# Mutating an antibody Fv against a ParB N-terminal domain-containing protein

The target is a ParB N-terminal domain-containing protein from Cyanophyceae.

Target sequence: MKLQTKLIAVKRINSSTARSSFSADEIEQVANLIVNAEGIINPIILRQHSLESYEVVDGHFEYHAAVRAKEISLLKGETVQAIILEPENEEILLEQVSILRRILLHHSHLQPHLP

Starting Fv, numbered sequentially within VH and VL: VH: EVQLVQSGPELKKPGASVKVSCKASGYTFTKYKINWVRQAPGQGLEWMGWINIGRGKPTYADDFKGRFVFSLDTSVSTAYLQISSLKAEDTAVYYCERYGYPSNWGQGTLVTVSS VL: DIQVTQSPSSLSASVGDRVTITCITSTDEFFILNWYQQKPGKVPKLLISGVSFLKPGVPSRFSGSGSGTDFTLTISSLQPEDVATYYCLQHKIGLSTFGQGTKVEIK

A model of the two together, with the target as the first chain:
């Protein structure tokens, strides 16, 4: 089983969080980086919600930055890198997310980028 | 059309064993996990655990480690719940559920344990 | 060990009333919080996934909200067909836990 990153249209992604839960300055900064790179290096973790939509499981900050990137440049921000959870890989991938989240928390005194 | 069809009701004596089946159709059986959920008469839902069909690996909630065994037969797209050393407190409806899009539940299997 | 507490355990309301059900979790380290409906004599049904996302076919009078450890299911205008027990479920790695349930009845 090989992990695959997919390009997903930002308009098909939904988050249970509000953009206002994050620093507006940090959202703007990362959104501009997304536009300039035409992508994001930390894929958003998604689960399929319906035939035409996905829900964010992890990466809510990255999602809101991607939404803002689309607002800045429709063409360069139309899609974002994501990993789609499938039943066969969900447990192992979420274990990885959980461990990496803890490692980043341990190395960050302010947690400006972690919810 | 996704369907989960469970085996019929069981009447057992304490100390016996039972094996509940959950036959899946209308989707790729090995791409999804099956949750097992118990509901004792007049009580709420209890998550018992799940089995990753692709890996064949079960995970059990703490209260269900021991006498409860999840298994599967991929050749007939069927998941099984086996309960050994039945006790009166095991009397319940047992559901299988395929979590995801769409979420589907079996019709439930009543297991009655009485002397 | 995940603990999920719902309140109230039961409620009785009139048709058209706004109904709110609360779910309190023991940890904010989780990936998904879902709401299920079980009508009398029926199998459970997933209504809302991911805190707030209505599943296809679920009436718009249902909504979910919340963050951290406090979550709510709201029925904006209770209908006779909404008589059911409602459960929240918290999904953490390898573990899921149902709340105790909230039984909703019509006066």
């Amino acid at each position: 089983m090989k992990l695959q990153t997919k390009l997903i249209a930002v308009k098909r992604i939904n988050s249970s969080t509000a953009r206002s839960s994050f620093s507006a300055d940090e959202i703007e900064q990362v959104a501009n980086l997304i536009v300039n790179a035409e992508g994001i290096i930390n894929p958003i973790i998604l689960r399929q919600h319906s035939l035409e939509s996905y829900e964010v499981v992890d990466g809510h900050f990255e999602y809101h930055a991607a939404v803002r990137a689309k607002e800045i440049s429709l063409l360069k921000g139309e899609t974002v890198q994501a990993i789609i959870l499938e039943p066969e890989n969900e447990e192992i991938l979420l274990e990885q997310v959980s461990i990496l989240r803890r490692i980043l928390l341990h190395h960050s005194h302010l947690q400006p980028h972690l919810p | 059309e996704v369907q989960l069809v469970q085996s019929g009701p069981e009447l057992k004596k304490p100390g016996a064993s039972v094996k509940v089946s959950c036959k899946a159709s209308g989707y790729t059986f090995t791409k999804y996990k099956i949750n097992w959920v118990r509901q004792a008469p007049g009580q709420g839902l209890e998550w018992m655990g799940w089995i990753n069909i692709g890996r064949g690996k079960p995970t059990y909630a703490d209260d269900f480690k021991g006498r409860f065994v999840f298994s599967l037969d991929t050749s007939v797209s069927t998941a099984y719940l086996q309960i050994s050393s039945l006790k009166a407190e095991d009397t319940a409806v047992y559901y299988c559920e395929r979590y995801g899009y769409p979420s589907n539940w079996g019709q439930g299997t009543l297991v009655t344990v009485s002397s | 060990d995940i603990q999920v507490t719902q309140s109230p355990s039961s409620l009785s309301a009139s048709v058209g009333d706004r109904v709110t059900i609360t779910c309190i979790t023991s940890t904010d380290e989780f990936f998904i919080l879902n709401w299920y409906q079980q009508k009398p004599g029926k199998v459970p049904k997933l209504l809302i996934s991911g805190v707030s996302f209505l599943k296809p076919g679920v009436p718009s009078r249902f909504s979910g909200s919340g963050s951290g450890t406090d979550f709510t299911l709201t029925i904006s205008s209770l209908q006779p067909e909404d008589v059911a027990t409602y459960y929240c479920l918290q999904h953490k790695i390898g573990l899921s836990t149902f709340g105790q349930g909230t039984k909703v009845e019509i006066k």

All structures and binding outcomes here are computed predictions, not measurements.

## CDR-L2, CDR-H3 and their surroundings

The first candidate, VH Tyr32Phe + VL Gly50Leu + VL Lys55Pro, has lower predicted affinity than the starting design. It removes a hydroxyl from CDR-H1 and adds bulk and rigidity to CDR-L2. Neither design is placed reliably on the target, so contacts cannot explain the difference.

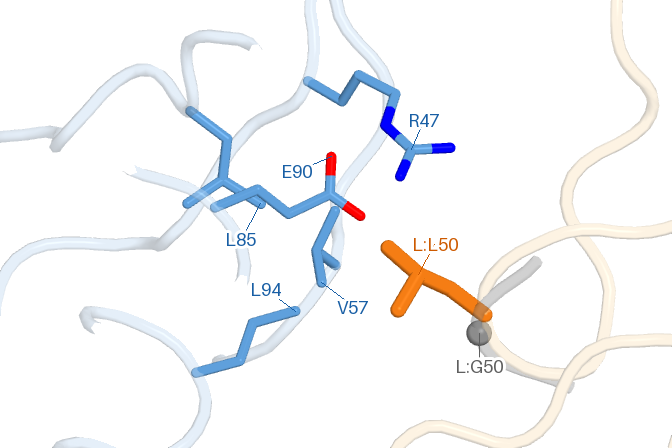
VL Gly50Leu near target Arg47, Val57 and Glu90, with the old binder overlaid on the new pose, the old side chain gray, the new one orange and target residues blue. The close-ups each come from a single predicted structure, whose polar contacts are dashed; the text counts only contacts that most of the models share.

VL Ser49Tyr + VL Leu54Thr + VL Lys55Leu comes out behind in the prediction. It puts a ring in the framework beside CDR-L2 and removes a charge from the loop, but the binding position remains uncertain.

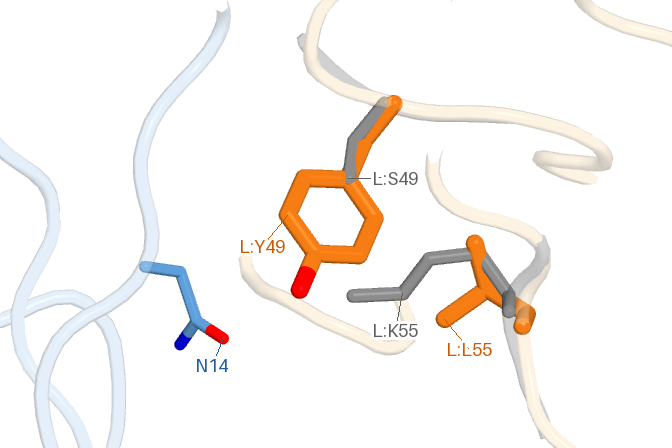
VL Ser49Tyr and VL Lys55Leu near target Asn14, with the old binder overlaid on the new pose.

VH Tyr101Lys is predicted to impair binding. A flexible, charged chain replaces a CDR-H3 ring, though without a dependable pose no particular contact can be blamed.

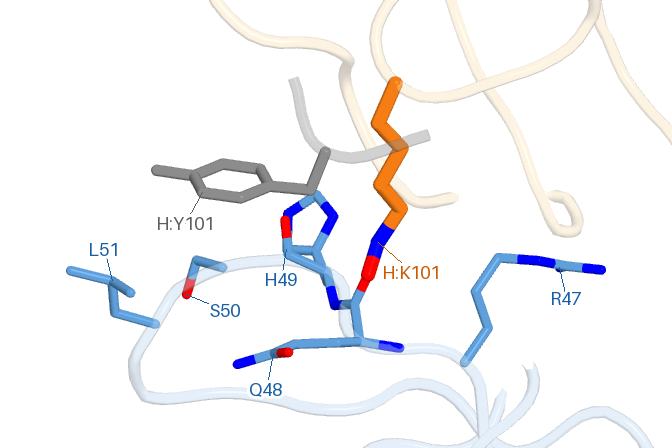
VH Tyr101Lys beside target residues Arg47 to Leu51.

With VH Tyr99Phe + VL Ser49Gly + VL Phe53Tyr + VL Ile93Thr, predicted binding is weaker. These modest changes in size and polarity leave the placement unresolved, and the starting design remains the running best.

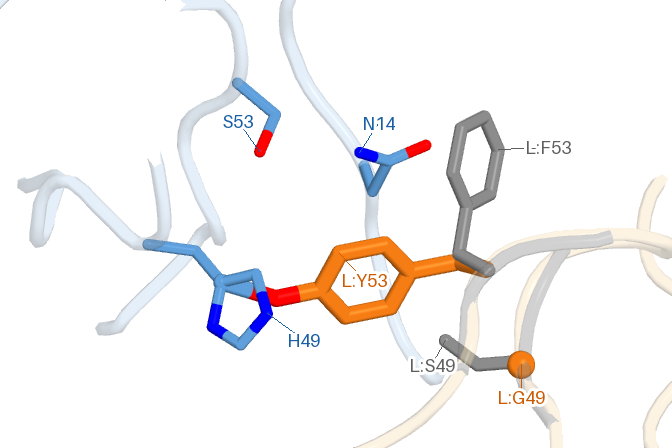
VL Phe53Tyr and VL Ser49Gly near target Asn14, His49 and Ser53, with the old binder overlaid on the new pose.

## CDR-L3 and the wider interface

VL Gly94Ser is predicted to improve binding and becomes the running best. The Fv now settles into a defined position, yet the serine makes no consistent contact with the target. It may act indirectly, by restricting the flexibility of CDR-L3.

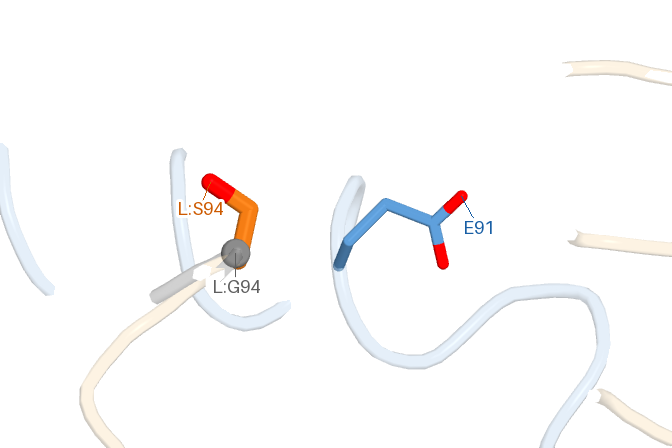
VL Gly94Ser near target Glu91.

For VH Asn52Asp + VH Tyr101Leu + VL Phe31Asn + VL Phe53Leu, predicted affinity is far lower. In the running best, VH Asn52 hydrogen-bonds to the backbone of target Glu88. VH Tyr101 lies along target Gln48 to Ser50 and bonds to the Leu51 backbone. VL Phe31 covers a largely hydrophobic target patch around Val57, Leu94 and Val97, while VL Phe53 meets target residues including Asn14, His49 and Glu55.

The candidate has no reliable placement. Losing those rings and putting a negative charge beside a glutamate could both hurt, but their effects cannot be separated.

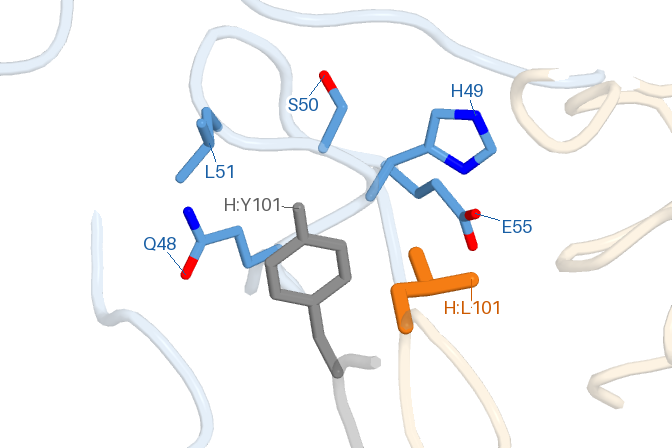
VH Tyr101Leu near target Gln48 to Leu51 and Glu55, with the candidate overlaid on the earlier design's pose.

VH Thr30Asn + VL Ile32Val + VL Leu54Tyr is predicted to destabilize the complex greatly. Beforehand, VH Thr30 grazes target Glu88, VL Ile32 rests against target Arg47, and the VL Leu54 backbone bonds to target His49. Afterwards the pose is uncertain, and these modest contacts do not readily explain so large a loss.

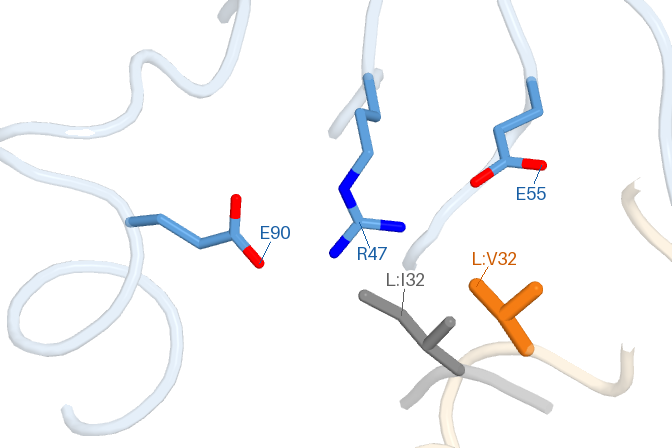
VL Ile32Val near target Arg47, Glu55 and Glu90.

VH Tyr32Met + VH Gly54Ala + VH Ser103Tyr + VL Ile32Asn comes out ahead in the prediction, and all four mutations enter the running best. VH Met32 gives up the tyrosine's contact with target Pro87. VH Ala54 and VH Tyr103 newly brush target Glu88 and Arg47, respectively. VL Asn32 keeps the contact with target Arg47, and its polar amide may suit that charged neighbor.

Elsewhere, VH Tyr101 now leans on target Leu51 and the VL Phe31 backbone bonds to target Arg47. VH Lys33 loses a salt bridge to target Glu91, and VL His91 a hydrogen bond to target Glu90. No single mutation can be credited.

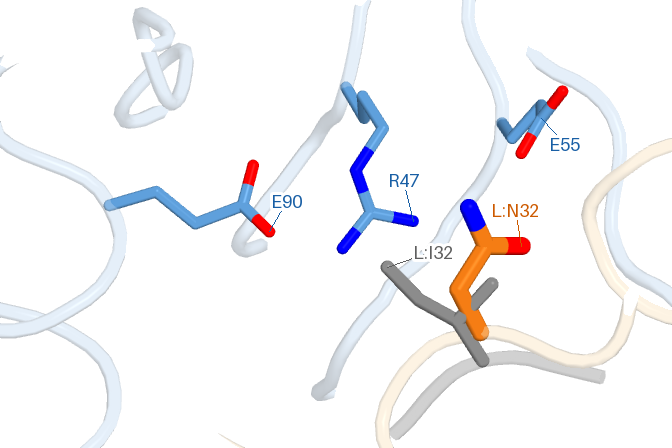
VL Ile32Asn near target Arg47, Glu55 and Glu90.

## CDR-H3, CDR-L1 and the target's strands

VH Tyr101Pro gives weaker predicted binding. The tyrosine spans target Gln48 to Leu51 and bonds to the Leu51 backbone, whereas proline only skims Gln48 and His49. VL Ser49 also loses its hydrogen bonds to target His49 and Glu55, and VL Phe53 its contact with target His49. Since lysine also fares poorly here, the site probably favors a broad aromatic side chain.

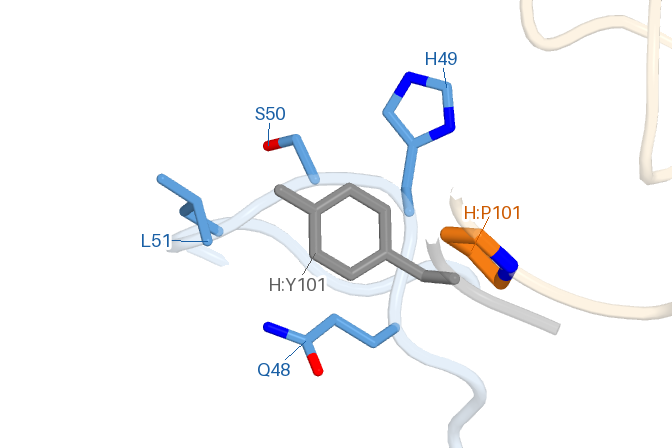
VH Tyr101Pro beside target Gln48, His49, Ser50 and Leu51.

Predicted affinity is higher with VL Phe31Thr + VL Lys55Gln + VL Ser94Gly, which becomes the running best. VL Thr31 gives up the phenylalanine's hydrophobic patch and backbone bond, only lightly contacting target Arg47 and Glu55. Neighboring VL Phe30, however, now reaches target Val57, so the patch still has a ring against it. VL Gln55 keeps the lysine's bond to the target His49 backbone. At VL 94, the restored glycine makes a backbone bond to target Glu91, which serine only grazed.

VL Glu29 gains a bond to target Ser98, and VH Tyr99 gains contact with target Pro87, while a few links disappear, including that of VH Arg55 to target Ile92. The mutations share the credit, but serine at VL 94 is evidently dispensable in this setting.

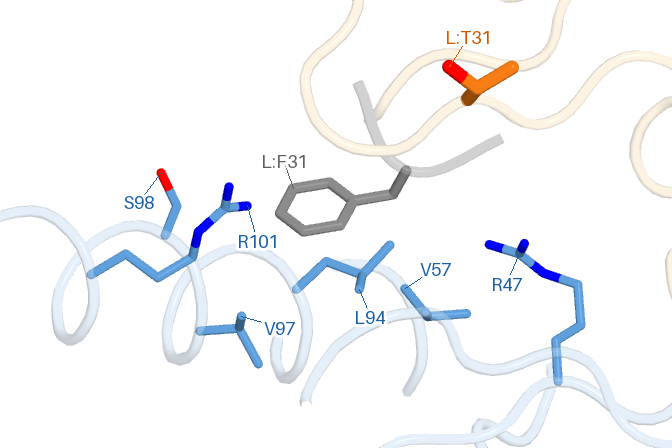
VL Phe31Thr near target Arg47, Val57, Leu94 and Val97.

## CDR-H2 and the loop around target Glu88

VH Gly56Arg leaves predicted binding about the same and is not kept. Neither residue engages the target consistently, so the added charge seems to find no partner. VH Lys33 loses contact with target Pro87 at no apparent cost.

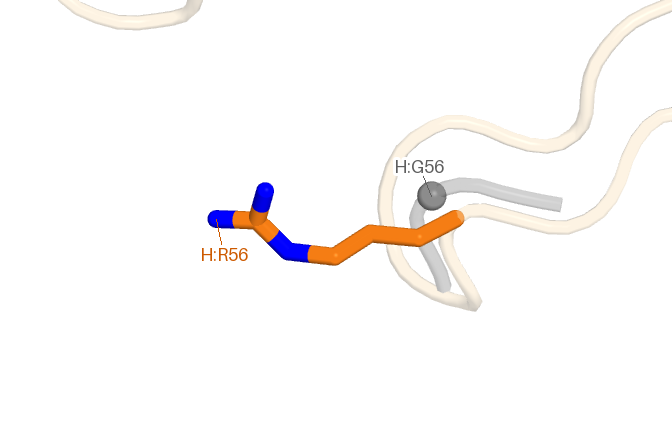
VH Gly56Arg, with no target residue close enough to be drawn.

VH Arg55Lys falls far behind in the prediction. Arginine hydrogen-bonds to the backbone of target Glu88, while lysine only brushes Glu88 and Ile92. The charge is unchanged, so the reach and bonding geometry of the guanidinium group probably matter.

The change also spreads. VH Tyr99, VL Glu29 and VL Phe30 lose their links to target Pro87, Ser98 and Val57, respectively. New contacts, including bonds from VL Thr31 and VL Asn32 to target Arg47, do not compensate.

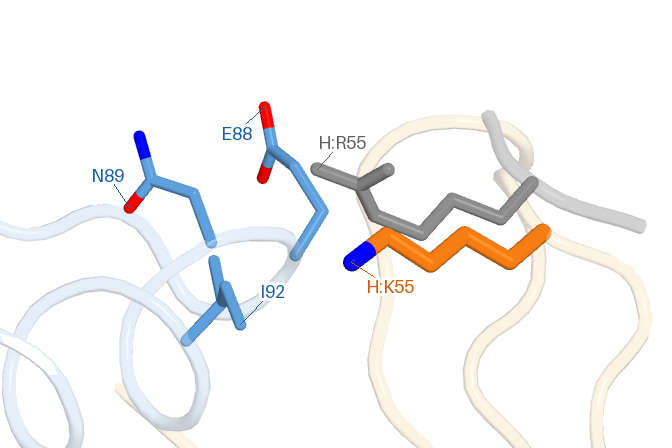
VH Arg55Lys near target Glu88, Asn89 and Ile92.

## VL loops at the target's helix

VL Ile93Gln makes little difference to predicted affinity and is not carried forward. Isoleucine sits against target Glu91 and Leu94, but glutamine holds no lasting contact. The bond from VL Gly94 to target Glu91 also goes, as does the contact of VH Tyr101 with target Leu51. A salt bridge from VH Lys33 to target Glu91 and a bond from VH Tyr103 to target His49 may offset these losses.

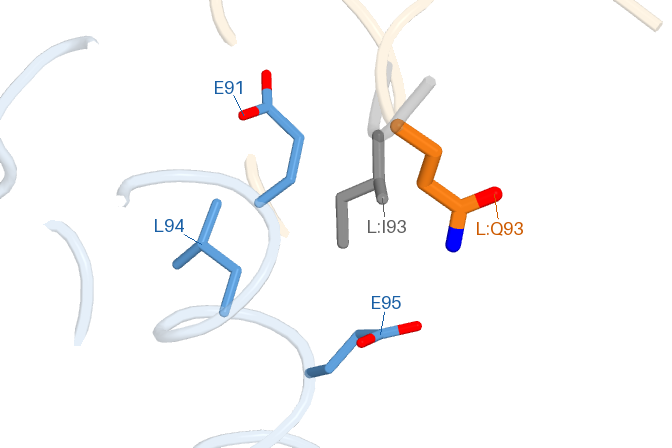
VL Ile93Gln near target Glu91, Leu94 and Glu95.

VH Tyr103Ser + VL Phe30Gly + VL Asn32Arg + VL Ile93Leu is predicted to impair binding severely. In the running best, VL Phe30 covers target Val57, Leu94, Val97 and Ser98, and VL Asn32 adjoins target Arg47. VL Ile93 meets the target's helix, and VH Tyr103 grazes target His49. The candidate cannot be placed reliably. Stripping the ring from the patch and setting arginine against arginine are plausible causes, though neither is isolated.

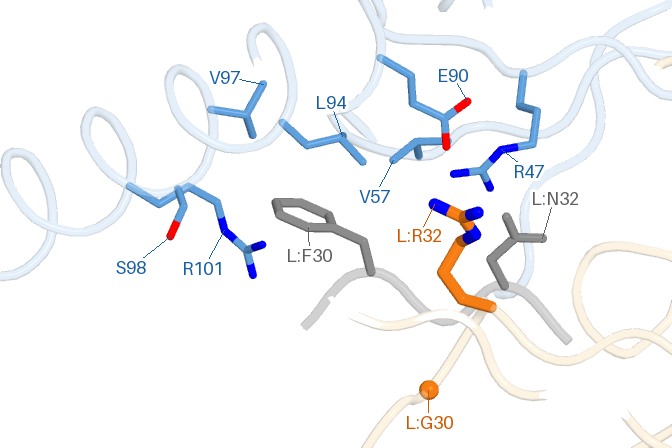
VL Asn32Arg and VL Phe30Gly near target Arg47, Val57, Leu94 and Val97, with the candidate overlaid on the earlier design's pose.

VL Phe30Leu lowers predicted affinity. Although also hydrophobic, leucine keeps no stable hold on the phenylalanine's patch, suggesting that the ring's size and flat shape matter. VL Thr31 picks up target Arg47 and Leu94, but VL Glu29, VL Gly94 and VH Tyr99 lose their links to target Ser98, Glu91 and Pro87, respectively.

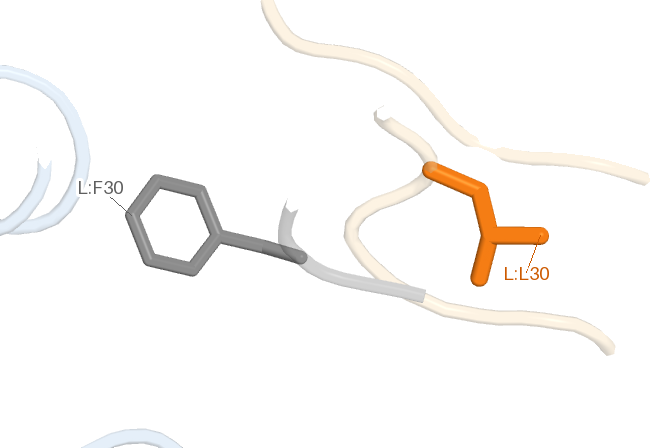
VL Phe30Leu with the old binder overlaid on the new pose and no target residue near enough to be drawn.

## The interface as a whole

The overall best carries VH Tyr32Met + VH Gly54Ala + VH Ser103Tyr + VL Phe31Thr + VL Ile32Asn + VL Lys55Gln. Its predicted binding is far stronger than the starting design's, and its interface is modelled with moderate confidence.

Final sequence: VH: EVQLVQSGPELKKPGASVKVSCKASGYTFTKMKINWVRQAPGQGLEWMGWINIARGKPTYADDFKGRFVFSLDTSVSTAYLQISSLKAEDTAVYYCERYGYPYNWGQGTLVTVSS VL: DIQVTQSPSSLSASVGDRVTITCITSTDEFTNLNWYQQKPGKVPKLLISGVSFLQPGVPSRFSGSGSGTDFTLTISSLQPEDVATYYCLQHKIGLSTFGQGTKVEIK

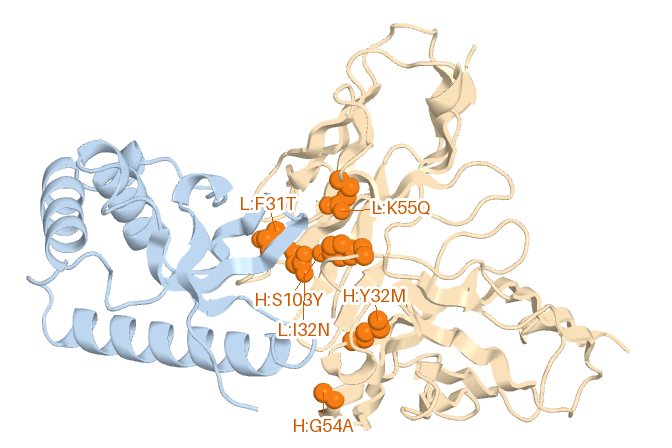
The final complex, with the target pale blue, the binder pale orange and side chains that differ from the start as orange spheres.

The predictions favor three anchors, each supported by a single mutation: arginine at VH 55 bonding to the target Glu88 backbone, tyrosine at VH 101 along target Gln48 to Leu51, and phenylalanine at VL 30 on the target patch of Val57, Leu94 and Val97.

Other contacts surround these, though their individual worth is untested. VH Asn52 and VH Tyr99 bond to target Glu88 and Glu90, VL Ser49 and VL Gln55 to target His49, and VL Glu29 to target Ser98. VL Phe53 spreads across the target's strands, and neutral VL Asn32 sits beside target Arg47. VH 56 and VL 93 each tolerate the single mutation tried there.

The predictions argue against replacing the anchoring rings with nonaromatic side chains, or treating lysine as a substitute for VH Arg55. More tentatively, they disfavor placing like charges beside target Glu88 or Arg47.